Student: The target is the UPF0178 protein SSP2038 from Staphylococcus saprophyticus subsp. saprophyticus: MTQVIIDGDACPVTNSIIELTKGTGIFVTVVRSFSHFSTVIQPEHVNIIYVDDGPDAVDYRIVKLVHSDDLVVTQDYGLASLLLNKAKIVMHHKGFIYNQENINTLLEQRHASAQFRKSGGRTKGPAAFTEEDVSKFESIFSNLIHKYFLETED

The starting design is this nanobody: QVQLQESGGGLVQPGGSLRLSCAASGLISSDNQMSWYRQAPGKERELVATTLSGGDYTQYADSVKGRFTISRDNAKNTVSLQMNSLKPEDTAVYYCNLLELYRGRLDKYWGQGTQVTVSS

In silico complex, binder last:
Amino acid sequence: MTQVIIDGDACPVTNSIIELTKGTGIFVTVVRSFSHFSTVIQPEHVNIIYVDDGPDAVDYRIVKLVHSDDLVVTQDYGLASLLLNKAKIVMHHKGFIYNQENINTLLEQRHASAQFRKSGGRTKGPAAFTEEDVSKFESIFSNLIHKYFLETED
Amino acid sequence: QVQLQESGGGLVQPGGSLRLSCAASGLISSDNQMSWYRQAPGKERELVATTLSGGDYTQYADSVKGRFTISRDNAKNTVSLQMNSLKPEDTAVYYCNLLELYRGRLDKYWGQGTQVTVSS
């Protein structure tokens, strides 16, 4: 059985993933720190796993949970780098798939921006997440789960 | 396989207390999460409280914070919910939930529920 693991501290597409996996036999595991505790109830195919508020607690939990057949959604480039050889697919909520080609560039850009800010420079913050971004994610995610994860009838 | 058995429900007047208990049968991994949920008539089920396997990390729904306390006895594989200052809106069926992580496998178990009725 395939699962989707969500780095759930501020993932804007969690509801999209839940709805698109409902009734498919795919389970969704949301890993979330206790600071993001929520009483919102999810469907039966969804599990919410809480971890303490330690700086790497979510990352460690995801690495422990992940299997080679899993899809992971995270905006954390460092975590994504660790998962490339452990998960089937590692995906950003903006709809792109992490790979060896793009991950090093993303990490270098993040490092360069941080060093520039330390020197007193300014960088733009991330753009707002739009309905078009959600639609792009949903389209790509839906295609991925049909192609790689849904091999049996319902 | 693991089975969960709730106990301790009943009828109580507003301002009263009840202690719910949930015992897990069978062997469970030390890497688990136990929670209490509740469902009032005509309403959606809601999460009430969660604790991690060590018992050191707990969280509560805002509606019960300060009144309810979750605790666990790992030697007996038991989680408890101490409910103080009970209100009519706490009337619900209370369900125990276990998420068990074993070698990357996640298993979810539910109890059958225990009724709590707070009636003036």

How does it sit on the target?

Tutor: All structures and outcomes here are computed predictions, not assay results. Numbering runs sequentially along each chain, without an antibody scheme.

In the binder's CDR1, Q33 hydrogen-bonds to the backbone of a target strand at I48 and Y50, and D31 forms salt bridges with R61 and K64 on a target helix. From CDR2, L52, Y57 and Q59 surround the target's loop residue F34, while framework Y37 and L47 cover the target's F37, T39 and I41. In CDR3, L99, L101 and L106 lie against the strand and helix, and K108 pairs with the target's E44.

Student: With that as the parent sequence, what does S53A in CDR2 do?

Tutor: It is predicted to bind about as well. Neither serine nor alanine keeps a lasting contact with the target, so the hydroxyl seems dispensable. The parent sequence keeps S53.

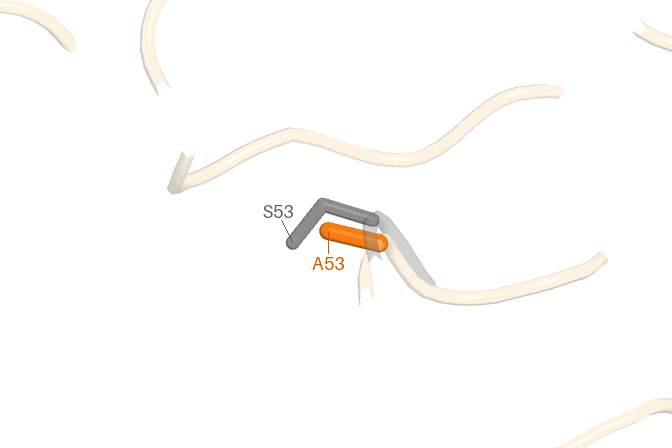
The S53A site, with no target residue near enough to draw; close-ups show the old side chain in gray, the new in orange and target residues in blue. Dashes in these pictures mark polar contacts in a single prediction; the description keeps to bonds found in a majority of the models.

Student: What about D31L+L52D, in CDR1 and CDR2?

Tutor: This variant is predicted to bind far worse and is dropped. It cannot be placed reliably on the target, so its contacts are unknown. Leucine cannot replace the salt bridges to the target's R61 and K64, and aspartate would put a charge against the target's hydrophobic F34. Either edit could be responsible.

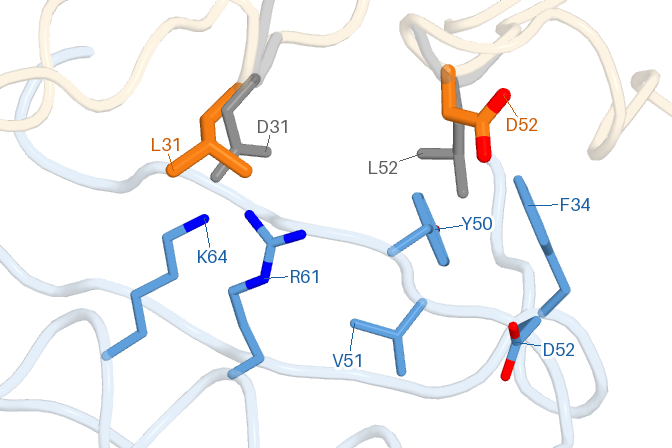
D31L+L52D laid onto the parent's pose, with target F34, Y50, V51, D52, R61 and K64.

Student: And T58V in CDR2?

Tutor: Predicted binding is essentially unchanged, and T58 stays. Threonine and the similarly shaped valine both only graze the target's F34, which probably leaves little to gain or lose.

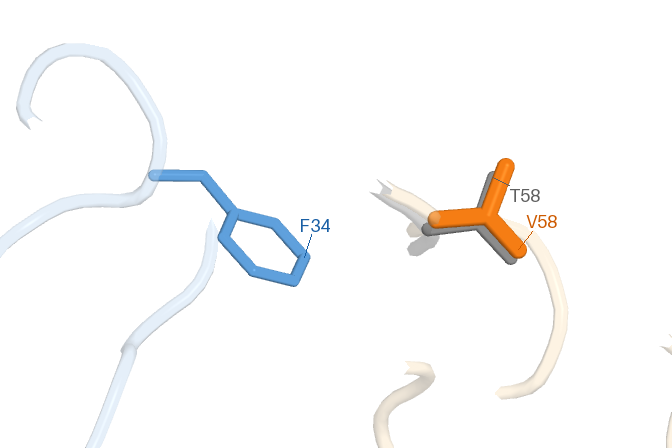
T58V beside target F34.

Student: How does Y57M, next door, fare?

Tutor: It is predicted to bind better and becomes the parent sequence. Methionine rests against the target's F34 and D52, as tyrosine does, and the binder's T50 gains contact with the target's F37. A slimmer, flexible side chain may let CDR2 settle more closely around the two rings.

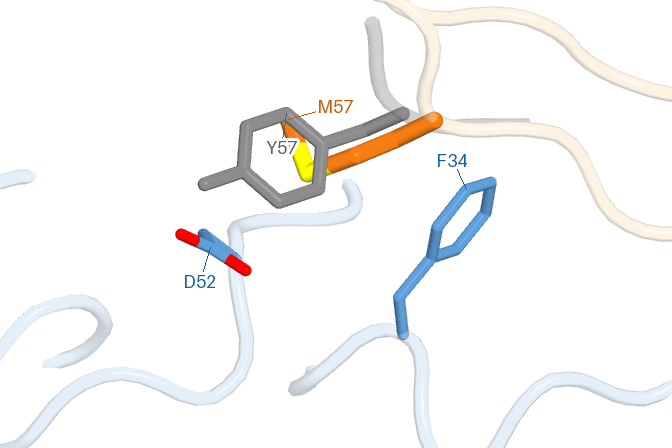
Y57M with target F34 and D52.

Student: What happens with L101P in CDR3?

Tutor: The variant is predicted to bind worse, so L101 stays. In the current parent, leucine leans on the target's helix at K64 and L65, whereas proline holds no consistent contact. Proline has less reach and restricts the backbone, and either could pull this position away from the helix.

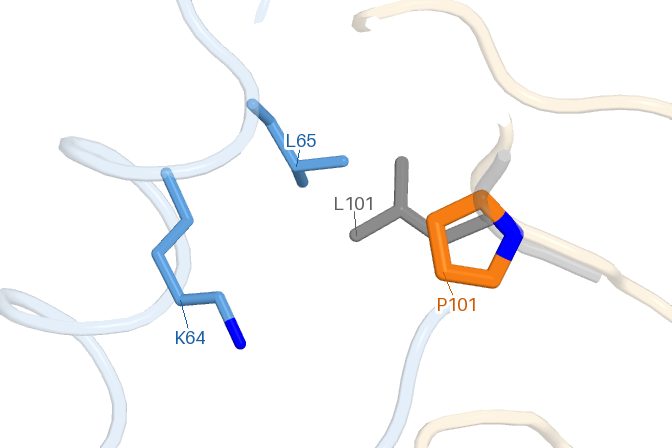
L101P with target K64 and L65.

Student: And L99I in the same loop?

Tutor: The prediction is level with the parent sequence, which keeps L99. Contact shifts along the target's strand from N47 to I49, apparently an even trade between side chains of equal size.

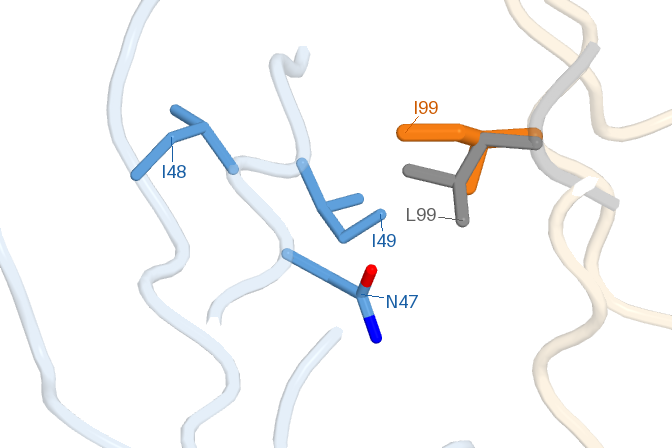
L99I with target N47, I48 and I49.

Student: What does Q59M do in CDR2?

Tutor: It is predicted to bind worse and is set aside. In this parent, glutamine touches the target's F34 and F37 and hydrogen-bonds to the F34 backbone. Methionine keeps both ring contacts and adds the target's Y50, but loses the bond. The binder's T50 also leaves both rings, and the binder's E44 replaces its Y37 against the target's I41. The amide may help position this whole face in a way that extra hydrophobic contact cannot.

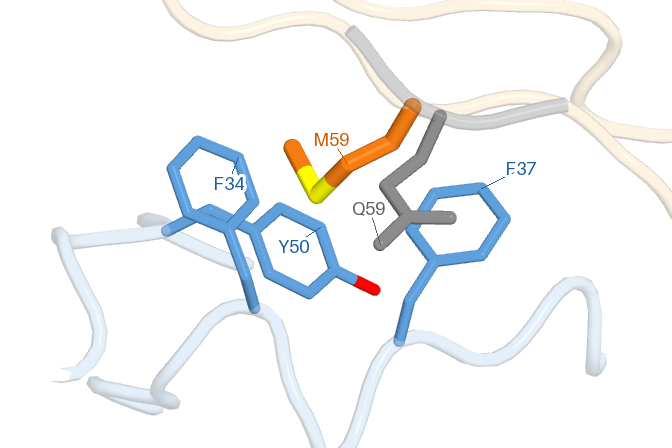
Q59M with target F34, F37 and Y50.

Student: How about L101Y+G104S, both in CDR3?

Tutor: Together they are predicted to bind better, and both enter the parent sequence. Where leucine meets the target's K64 and L65, tyrosine meets I49 and R61, spanning strand and helix. An aromatic ring can suit both a hydrophobic side chain and arginine's flat end. At binder position 104, glycine's backbone hydrogen bond to the target's H67 gives way to serine lying against that histidine. The edits come together, so neither can take the credit alone.

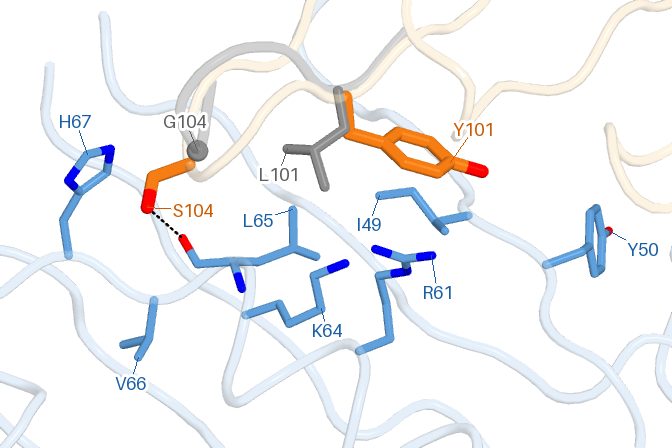
L101Y+G104S with target residues including I49, R61, K64, L65 and H67.

Student: And L106V, further along CDR3?

Tutor: This variant is predicted to bind better too, and it is carried forward. Leucine touches the target's T29 and I49, while valine sits on N47 and I49, and the binder's L99 now reaches I49 as well. The shorter side chain plausibly lets CDR3 fit the strand more snugly.

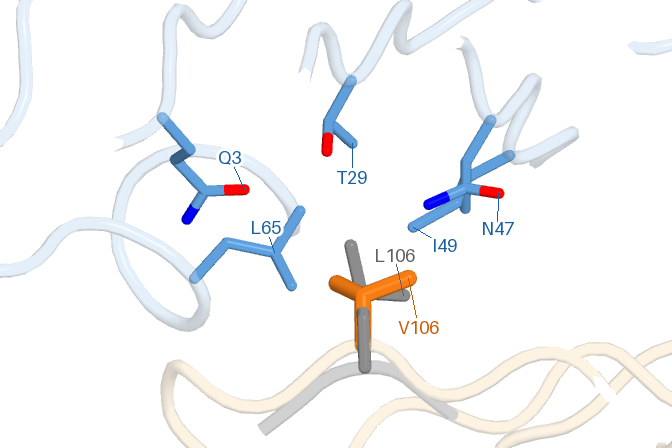
L106V with target Q3, T29, N47, I49 and L65.

Student: What comes of K108R in CDR3?

Tutor: Predicted binding hardly moves, and K108 stays. Lysine forms a salt bridge with the target's E44 and hydrogen-bonds to its N47 and to the backbone of its E44 and V46. Arginine retains only the N47 bond. The contacts do not explain why that loss costs so little.

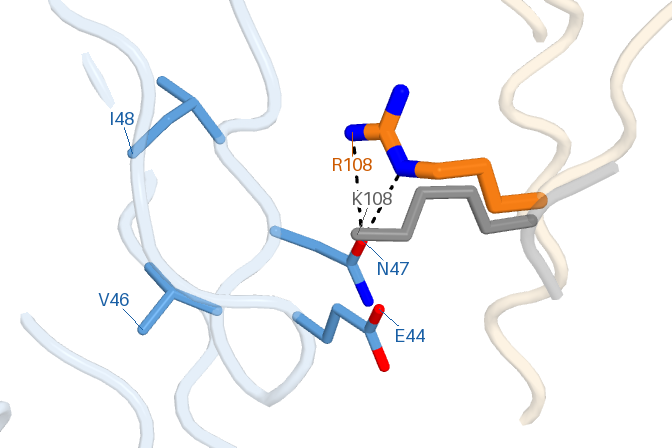
K108R with target E44, V46, N47 and I48.

Student: What about T58W+Q59S in CDR2?

Tutor: The pair is predicted to bind worse and is not kept. Despite its bulk, tryptophan merely brushes the target's F34, like threonine. Serine still touches the target's F34 and F37 but lacks glutamine's backbone hydrogen bond, and the binder's T50 loses F37. The resemblance to Q59M points toward the missing glutamine, though tryptophan may contribute.

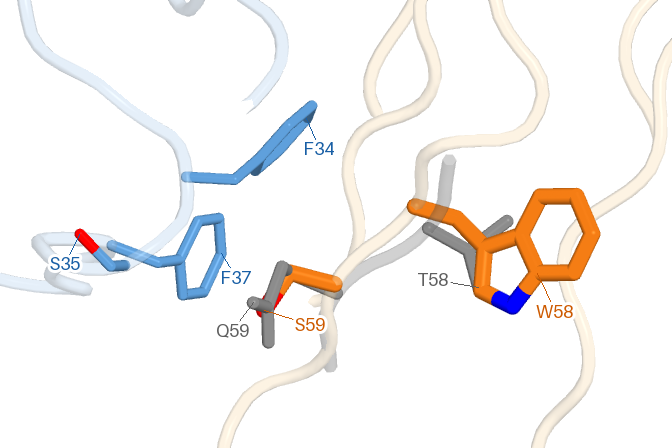
T58W+Q59S with target F34, S35 and F37.

Student: And T50I, at the start of CDR2?

Tutor: It is predicted to bind much like the parent sequence, so T50 remains. Isoleucine keeps threonine's contacts with the target's F34 and F37 and adds its Y50. However, the binder's Q59 loses its backbone hydrogen bond, and its L52 and L99 lose the target's V51 and I49, respectively. The gain and the losses may cancel.

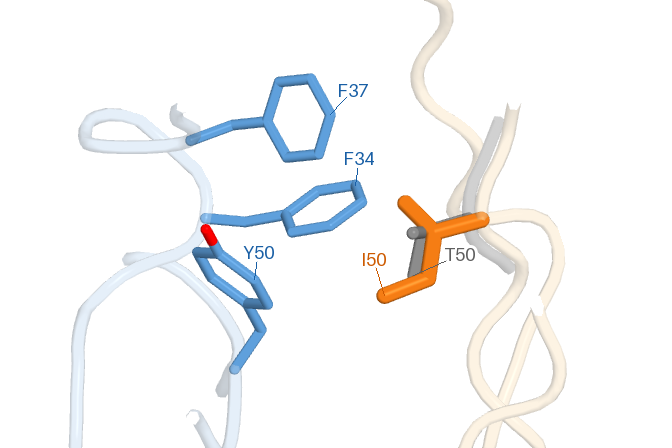
T50I with target F34, F37 and Y50.

Student: How does D31G+S104N, in CDR1 and CDR3, turn out?

Tutor: That variant is predicted to bind worse, leaving the parent sequence unchanged. Aspartate lies against the target's R61 and forms a salt bridge with it, while glycine has no stable contact. Asparagine touches the target's H67 as serine does. The lost charge pair is the likelier cause, although it is not isolated.

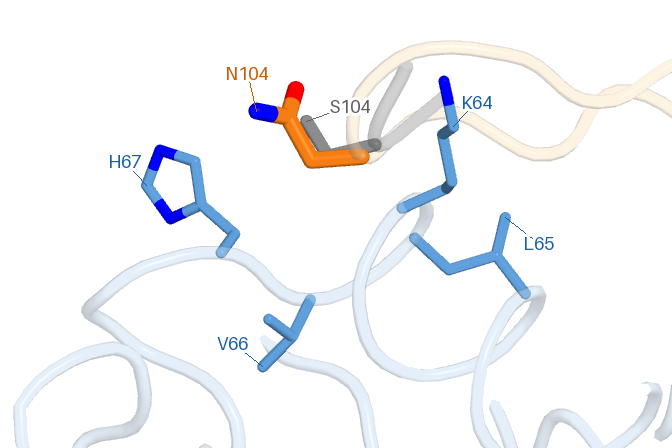
The S104N edit with target K64, L65, V66 and H67.

Student: What does M57L do in CDR2?

Tutor: No real change in binding is predicted, and M57 stays. Leucine covers the same target residues, F34 and D52. With tyrosine faring less well earlier, this position seems to prefer a medium-sized, nonaromatic hydrophobic side chain.

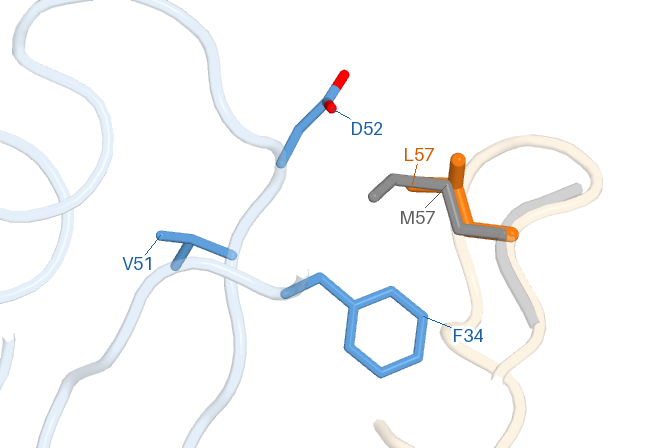
M57L with target F34, V51 and D52.

Student: And L52T+S104K, in CDR2 and CDR3?

Tutor: The combination is predicted to bind worse and is dropped. Leucine contacts the target's F34, Y50 and V51, but threonine reaches only F34. The binder's M57 picks up V51, yet its T50 loses both target phenylalanines and its Q59 loses the backbone hydrogen bond. Lysine keeps serine's contact with the target's H67 and adds V66. A looser CDR2 could explain the result, but so could added positive charge near the target's K64.

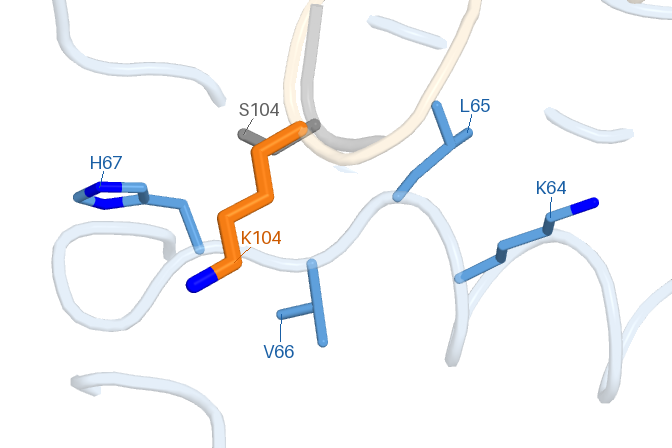
The S104K edit with target K64, L65, V66 and H67.

Student: What about L52Y on its own?

Tutor: It is predicted to bind far worse, so L52 stays. Tyrosine keeps the target's F34 and Y50 but misses V51. Again the binder's T50 leaves both phenylalanines and its Q59 loses the backbone bond. The ring may be too bulky here, although similar contact losses accompany the milder drop with L52T+S104K, so they do not fully explain the size of this one.

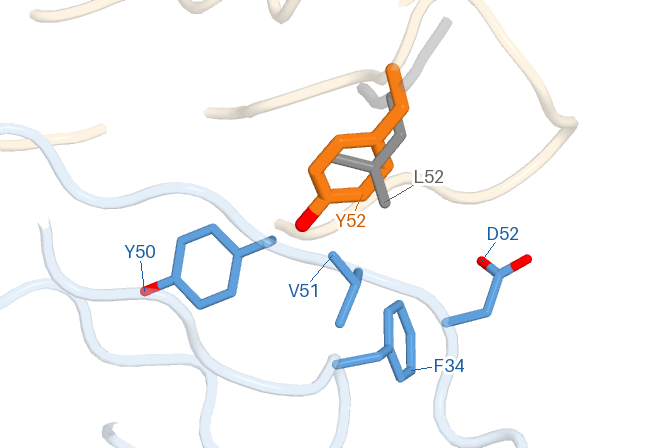
L52Y with target F34, Y50, V51 and D52.

Student: What happens with Y101L+S104G, which restores two starting residues in CDR3?

Tutor: The reversal is predicted to bind worse and is not adopted. Leucine now touches the target's I49 and R61 just as tyrosine does, though with a smaller surface. Glycine only skims the target's Q3, K64, L65 and H67, where serine rests against H67, and the binder's L99 loses the target's N47. This supports the binder's Y101 and S104 as a pair, still without separating them.

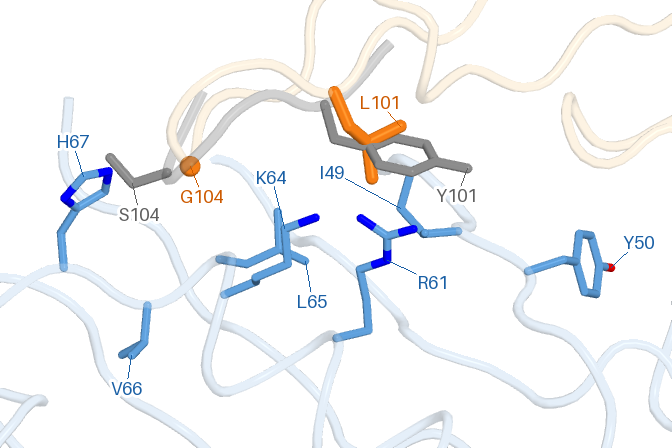
Y101L+S104G with target residues including I49, R61, K64, L65 and H67.

Student: And D31W+S104N, in CDR1 and CDR3?

Tutor: This one is predicted to bind worse, and the parent sequence stands. Tryptophan lies against the target's R61 and K64 but cannot form aspartate's salt bridge. Asparagine keeps the contact with the target's H67 and adds a hydrogen bond, while the binder's L99 loses the target's I49. Charge seems to matter more than bulk at binder position 31, but this variant shares S104N with the glycine one, so asparagine cannot be cleared.

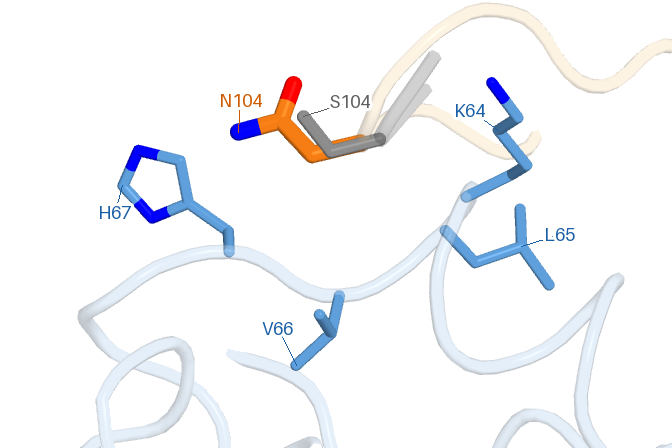
The S104N edit beside target K64, L65, V66 and H67.

Student: Which design comes out best overall?

Tutor: The one carrying Y57M+L101Y+G104S+L106V. It is predicted to bind far better than the start, with a confidently modelled interface. Its sequence is: QVQLQESGGGLVQPGGSLRLSCAASGLISSDNQMSWYRQAPGKERELVATTLSGGDMTQYADSVKGRFTISRDNAKNTVSLQMNSLKPEDTAVYYCNLLEYYRSRVDKYWGQGTQVTVSS

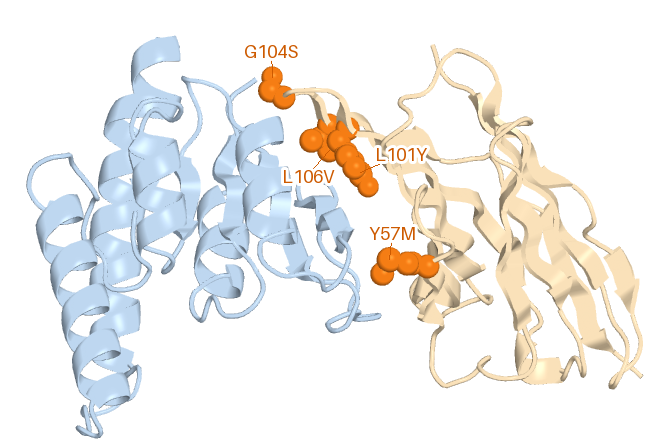
The final complex, with the target in pale blue, the binder in pale orange and the side chains from Y57M+L101Y+G104S+L106V as orange spheres.

Student: So what does this target want from a binder?

Tutor: The predictions favor a close fit around the target's F34 and F37. On the binder, that means leucine at 52, methionine or leucine at 57, threonine or isoleucine at 50, and glutamine at 59, which can hydrogen-bond to the target's backbone.

Along the target's N47 and I49, they favor the binder's compact V106, with leucine or isoleucine at 99. The binder's Y101 and S104 are favored together, reaching the target's I49, R61 and H67. Aspartate at binder position 31 appears to suit the target's R61, though that evidence comes only from paired edits.

The binder's Q33, Y37 and L47 also carry the interface but are never varied, so their preferences are unknown. Its position 108 accepts lysine or arginine, and conservative edits at 53 and 58 make little difference.

Above all, the predictions disfavor tyrosine at binder position 52. They also count against proline at 101 and methionine at 59 and, less certainly, against serine at 59, a small polar or charged residue at 52, and removing the negative charge at 31.